# Nanobody design against an Acinetobacter WYL domain-containing protein

Target, a WYL domain-containing protein from Acinetobacter: MNLRIGLVRKKKEIVLSVQHQAAEHFEQRQLFSEQKIMKKNDDGSLIISSRIAHQDQIKSLIRFWIPHVKVISPIELQQSVESDLKSYLEI

Starting nanobody, numbered sequentially along the chain: QVQLVESGGGLVQAGGSLRLSCAASGITFSIDEMAWYRQDPGKQRALVARIFDTGITEYDDSVKGRFTISRDNAKNTVHLQMNSLKPEDTAVYYCNADYWRDDDDYWGQGTQVTVSS

Predicted starting complex, target first:
Amino acid sequence: MNLRIGLVRKKKEIVLSVQHQAAEHFEQRQLFSEQKIMKKNDDGSLIISSRIAHQDQIKSLIRFWIPHVKVISPIELQQSVESDLKSYLEI
Amino acid sequence: QVQLVESGGGLVQAGGSLRLSCAASGITFSIDEMAWYRQDPGKQRALVARIFDTGITEYDDSVKGRFTISRDNAKNTVHLQMNSLKPEDTAVYYCNADYWRDDDDYWGQGTQVTVSS
Repeated sequence: MNLRIGLVRKKKEIVLSVQHQAAEHFEQRQLFSEQKIMKKNDDGSLIISSRIAHQDQIKSLIRFWIPHVKVISPIELQQSVESDLKSYLEI
Repeated sequence: QVQLVESGGGLVQAGGSLRLSCAASGITFSIDEMAWYRQDPGKQRALVARIFDTGITEYDDSVKGRFTISRDNAKNTVHLQMNSLKPEDTAVYYCNADYWRDDDDYWGQGTQVTVSS
């Protein structure tokens, strides 16, 4: 079956950490698709989840928030972001 | 070929415990998320618990404090320890696995849990 006929992509769950410097923004707005705050840590940082349909768009949004947002899961997504940063820094 | 095989379901009296297990085979990728869903007759499957590849967990409110999800990434297995069982926990439980780069859903065959009064 040609999956392009369906067009609707299965949403994938990601988990992000948000440092305290950016936390208020995430508490006040839905910045990631279907964002939920899973935990607020004592240091003011957040653990959040998001359900995303478009993998190619998620890295752009994550990059906007660097260095205050990191991917906790999937591990491969965080590795991909780190790889892009290393390439940019020529290391 | 990816296969998920559940085990550990059965009949138990209220207040009892069961441990569900699910083993994934035929995997050539790192599973990002493993989960347990339940299905009541005529209803859609509902999330009971999930565990991410970093060990972070999420539970439905009705099972918090009674159920514990765990995984062994080396063996591609997930477990659901079900304590203090209630008749309303009666359902078919399904194992689910997800991979970030894959559009496919991976599901087990389901295992019946029946909790008698």

All structures here are computed, and every effect on binding is a prediction that no experiment has checked.

## 1. Arg101→Thr

Arg101, in the binder's CDR3, forms a salt bridge with Glu76 on a target helix. The variant ranks worse than the starting design, which remains the incumbent. Its pose is too uncertain to assign contacts, but a short, neutral threonine cannot replace the ion pair, which may explain the loss.

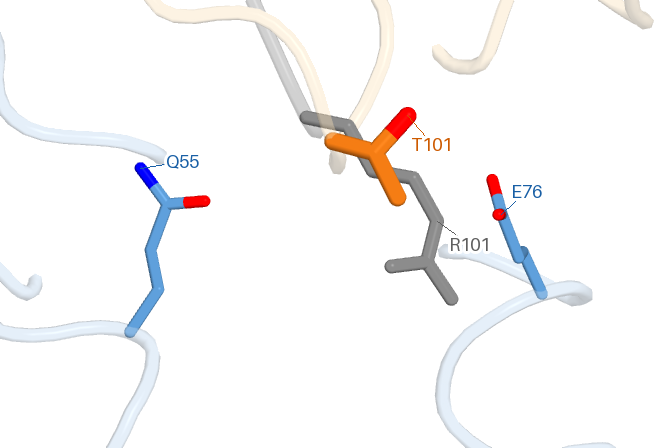
Arg101→Thr beside target Gln55 and Glu76, with the old side chain gray, the new one orange and target residues blue. These views use one predicted model apiece and draw its polar contacts as dashes; the text goes by what most predictions agree on, which may be fewer bonds.

## 2. Ser30→Met

Ser30 in CDR1 only grazes target Glu76. Predicted affinity is essentially unchanged with methionine, and the incumbent stays. The longer side chain lies against target Ile75, but this added hydrophobic contact brings no evident benefit.

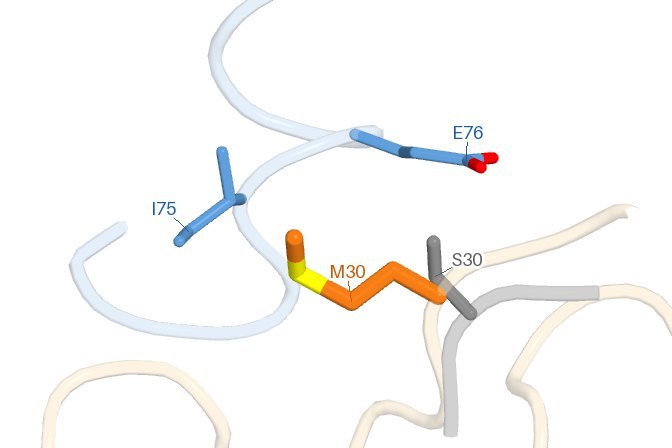
Ser30→Met with target Ile75 and Glu76.

## 3. Asp98→Trp

Asp98 in CDR3 makes salt bridges with target Lys10 and Lys12 and rests against the latter. Tryptophan is predicted to weaken binding greatly and is dropped. No reliable pose emerges; plausibly, a large, rigid ring fits poorly among these charged residues.

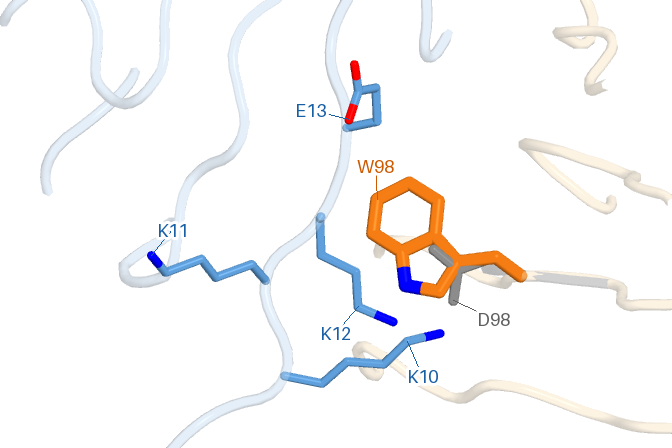
Asp98→Trp, laid onto the incumbent's pose, with target Lys10, Lys11, Lys12 and Glu13.

## 4. Tyr99→Ser/Asp102→Ser

Both CDR3 residues hydrogen-bond to target Lys12 through their backbones, and Tyr99 also packs against and hydrogen-bonds to target Glu76. The double substitution ranks better and becomes the incumbent.

The serines preserve the backbone bonds, while the tyrosine's contacts with Glu76 disappear. Elsewhere, binder Asp53 now meets target Pro74. Smaller side chains may let the loop settle more easily, but neither substitution can be credited separately.

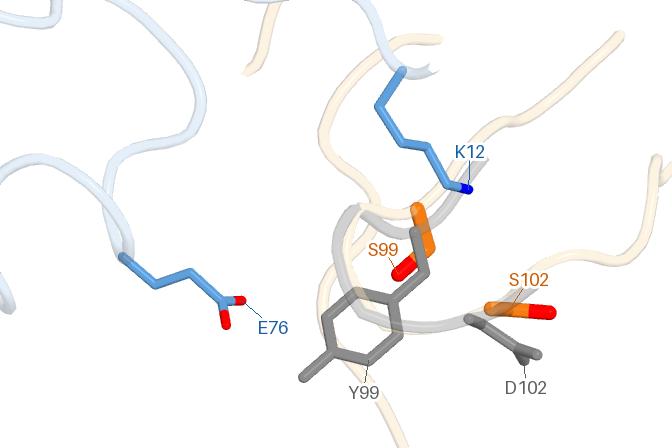
Tyr99→Ser/Asp102→Ser with target Lys12 and Glu76.

## 5. Asp103→Ser

Asp103 in CDR3 sits at the fringe of target Arg9, Lys10 and Lys12. Serine is expected neither to help nor to hurt, so aspartate stays. The new residue still brushes both lysines, suggesting that the negative charge contributes little here.

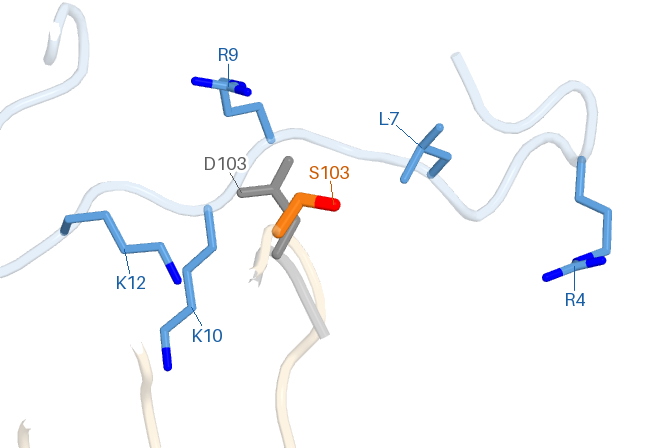
Asp103→Ser near target Arg9, Lys10 and Lys12.

## 6. Thr54→Ala

Thr54 in CDR2 packs against target Ile72 and Ile75 and hydrogen-bonds to the Ile72 backbone. Alanine is expected to enhance affinity, and this variant takes over as incumbent.

The hydrogen bond goes, but both isoleucine contacts survive, and the backbone of binder Trp100 regains a bond to target Gln55. A small nonpolar residue probably suits this hydrophobic patch better than a branched, polar one.

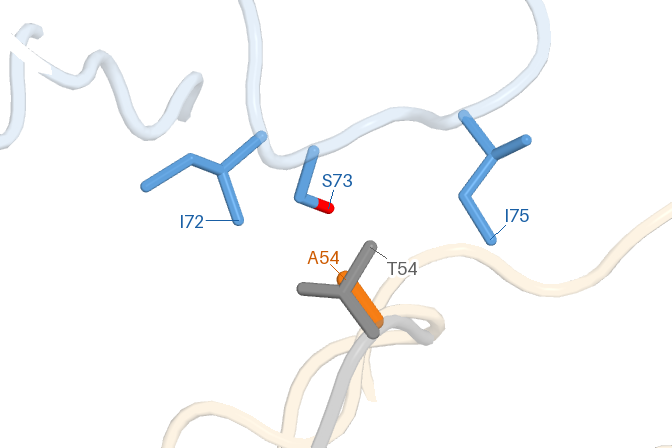
Thr54→Ala with target Ile72, Ser73 and Ile75.

## 7. Glu33→Asn

In the incumbent, Glu33 of CDR1 lies close to another carboxylate, target Glu13. Predicted affinity is higher with asparagine, which is carried forward. Asn33 makes only faint contact with Glu13, so the gain likely comes from relieving charge repulsion.

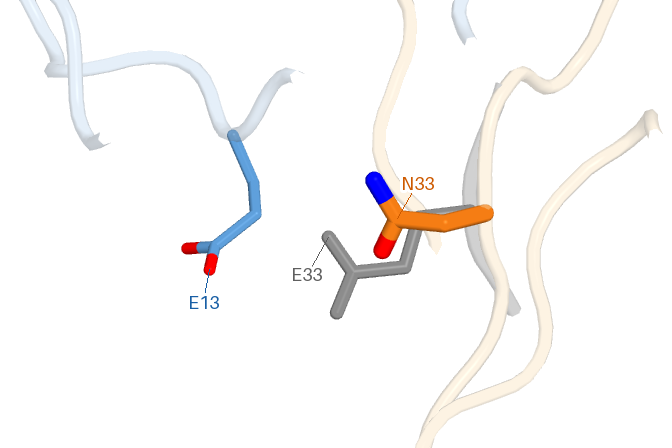
Glu33→Asn with target Glu13.

## 8. Asp98→Lys

Binder Asp98 still pairs with target Lys10 and Lys12. Reversing its charge leaves the ranking about level, and the incumbent is retained.

Lys98 finds other partners on the target, forming a salt bridge with Glu13 and a hydrogen bond to the Lys11 backbone. It also approaches the positive target Arg51, and binder Asp105 loses its salt bridge to Lys10. These gains and losses appear to cancel.

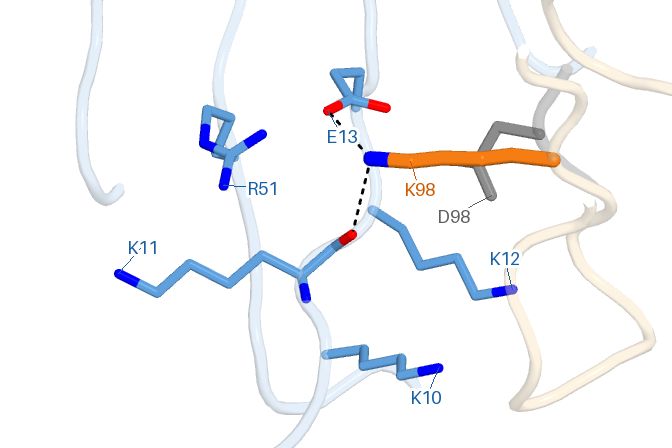
Asp98→Lys with target Lys10, Lys11, Lys12, Glu13 and Arg51.

## 9. Asp103→Arg

In the current model, binder Asp103 forms a salt bridge with target Arg9. The arginine variant ranks about the same and is not adopted. Arg103 only skims target Arg9, Lys10 and Lys12. Since negative, neutral and positive residues all fare alike, this position probably matters little to the interface.

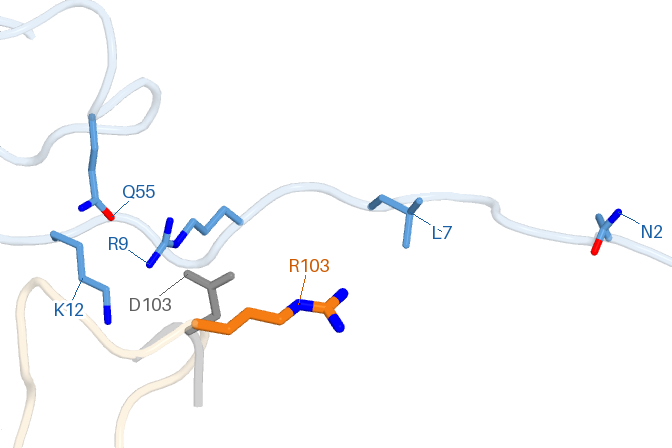
Asp103→Arg near target Arg9, Lys12 and Gln55.

## 10. Arg50→Asn/Asp98→His

Arg50 in CDR2 lightly contacts target Glu13, while binder Asp98 bridges to target Lys10 and Lys12. Together the substitutions are expected to reduce affinity, and neither is kept.

Asn50 remains marginal to Glu13, and His98 leans on Lys12 without a salt bridge. Unlike Lys98, histidine gains no replacement ion pair, which could account for the decline. Removing the positive charge near Glu13 could equally be responsible.

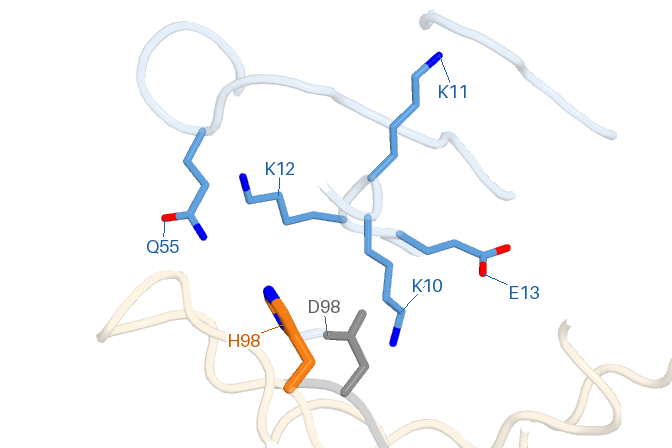
Asp98→His with target Lys10, Lys12, Glu13 and Gln55.

## 11. Glu58→Val

Glu58 in CDR2 forms a salt bridge with target Lys36 but also sits near the like-charged target Glu13. Valine makes no clear difference to predicted binding, so glutamate remains. Val58 just reaches target Met38. Removing an attraction and a repulsion together may simply balance out.

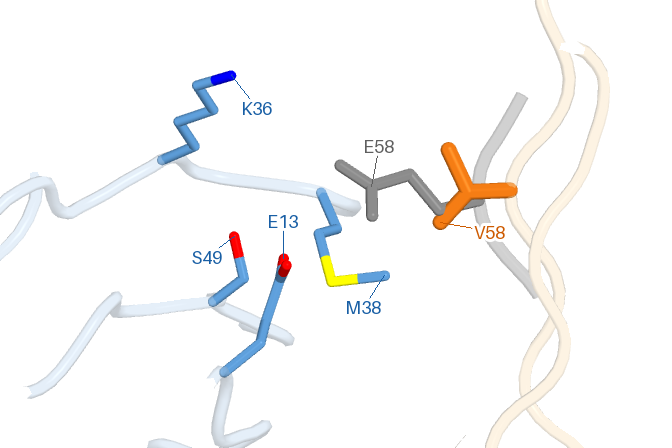
Glu58→Val with target Glu13, Lys36, Met38 and Ser49.

## 12. Asn33→Asp

Binder Asn33 is in slight contact with target Glu13. Aspartate is expected to hurt, and the incumbent keeps asparagine. Asp33 holds no consistent contact with the target. Both acidic residues fare worse here than the amide, and aspartate is nearly identical to it in shape, which points to charge as the cause.

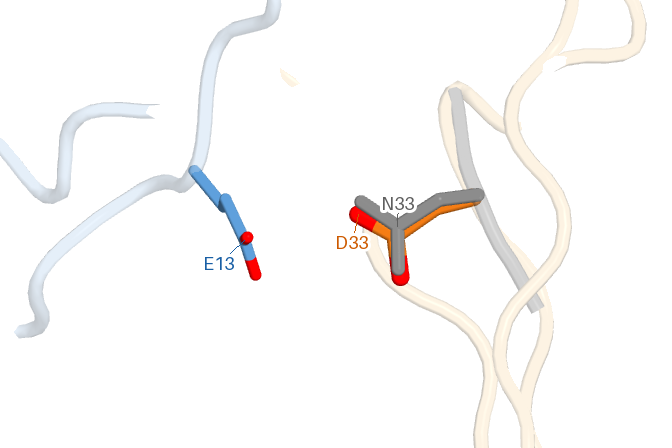
Asn33→Asp with target Glu13.

## 13. Ser102→Glu

Binder Ser102 hydrogen-bonds to target Lys12 through its backbone. Glutamate ranks on a par with serine and is not carried forward. The same bond persists and no salt bridge forms, consistent with a position that works mainly through its main chain.

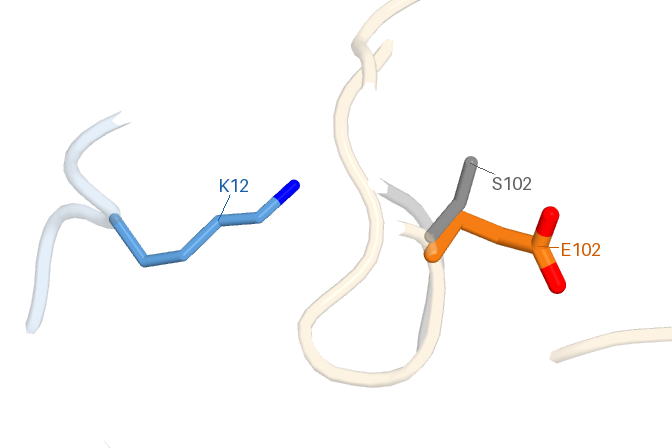
Ser102→Glu with target Lys12.

## 14. Asp53→Thr

Asp53 in CDR2 hydrogen-bonds to target Ser73 and the Ile75 backbone, and packs against Pro74 and Ile75. Predicted affinity is far lower with threonine, so the incumbent stands.

Thr53 has no stable contact, and neighboring Ala54 loses its packing on target Ile72 and Ile75. The carboxylate probably anchors this part of CDR2 by accepting hydrogen bonds where the target's strand leads into a helix, in a geometry threonine cannot match.

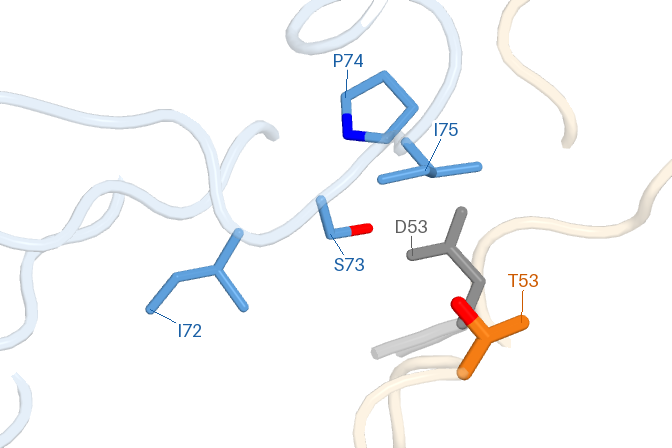
Asp53→Thr with target Ile72, Ser73, Pro74 and Ile75.

## 15. Asp98→Glu

This substitution lengthens the binder's acidic partner for target Lys10 and Lys12. Expected affinity holds roughly steady, and aspartate is retained.

Glu98 bridges to target Lys10 and Arg51 and hydrogen-bonds to the Glu13 backbone. With charges of both signs nearby, aspartate, glutamate and lysine each find partners, which may be why they rank alike.

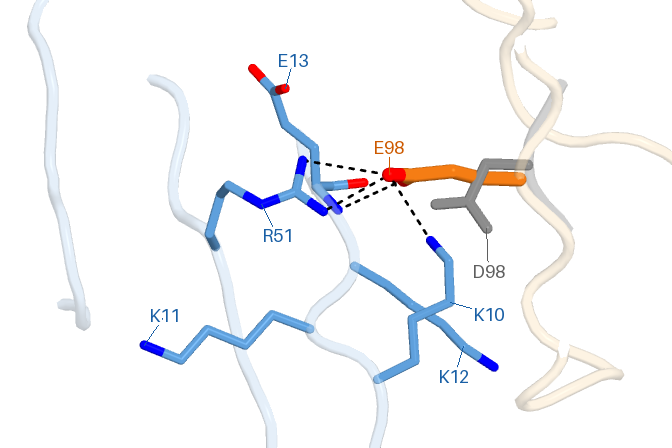
Asp98→Glu with target Lys10, Lys12, Glu13 and Arg51.

## 16. Glu58→Lys

Binder Glu58 is still attracted to target Lys36 and repelled by target Glu13. Lysine is predicted to strengthen binding, and the variant replaces the incumbent.

Lys58 forms a salt bridge with Glu13 and packs against target Met38, while binder Ser102 gains a hydrogen bond to target Lys12. Valine also removed the repulsion without ranking better, so the benefit likely comes from lysine's positive charge and longer reach.

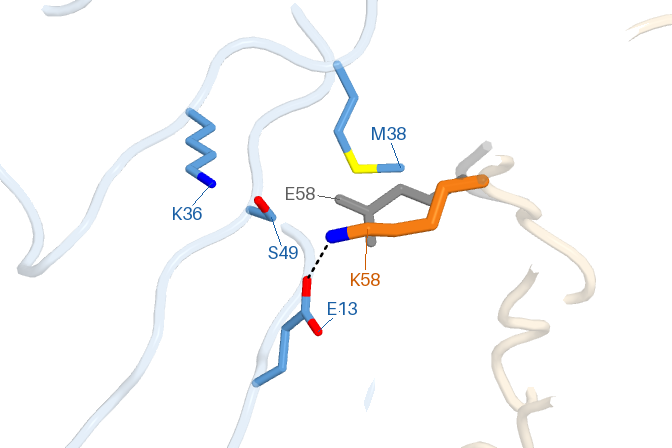
Glu58→Lys with target Glu13, Lys36, Met38 and Ser49.

## The best design

The best design carries Glu33→Asn/Thr54→Ala/Glu58→Lys/Tyr99→Ser/Asp102→Ser. It ranks far better than the start, and its interface is modeled with confidence.

Final sequence: QVQLVESGGGLVQAGGSLRLSCAASGITFSIDNMAWYRQDPGKQRALVARIFDAGITKYDDSVKGRFTISRDNAKNTVHLQMNSLKPEDTAVYYCNADSWRSDDDYWGQGTQVTVSS

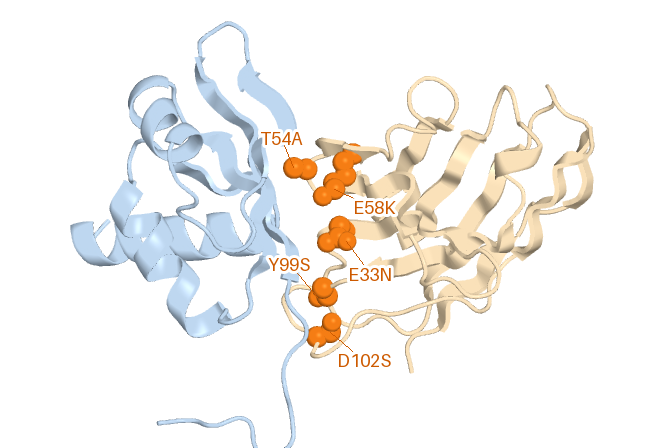
The final complex, with the target pale blue, the binder pale orange and side chains that differ from the start as orange spheres.

## What the predictions favor

Along the target stretch from Ile72 to Glu76, the predictions favor a hydrogen-bond acceptor, binder Asp53, against Ser73 and the Ile75 backbone. Beside it they favor a small nonpolar residue at binder position 54, and a long positive side chain at 101 to pair with Glu76. Threonine is best avoided at both 53 and 101.

Around target Glu13, they favor a neutral amide at binder position 33 and lysine at 58, with acids disfavored at both. Binder Arg50 also pairs with Glu13 in the final model, although it is never varied alone.

Facing target Lys10 and Lys12, binder position 98 accepts a charged side chain of either sign. Tryptophan should be avoided there, and histidine is suspect. Binder positions 99 and 102 hold Lys12 largely through their backbones, and the serine pair serves well. Positions 30 and 103 show little preference among the residues tried.

The binder's aromatic contacts go untested but look worth preserving: Phe52 lies on target Glu13, Val15 and Ser73, and Trp100 nestles among target residues including Ile14, Gln55, Ile58, Pro74 and Leu77.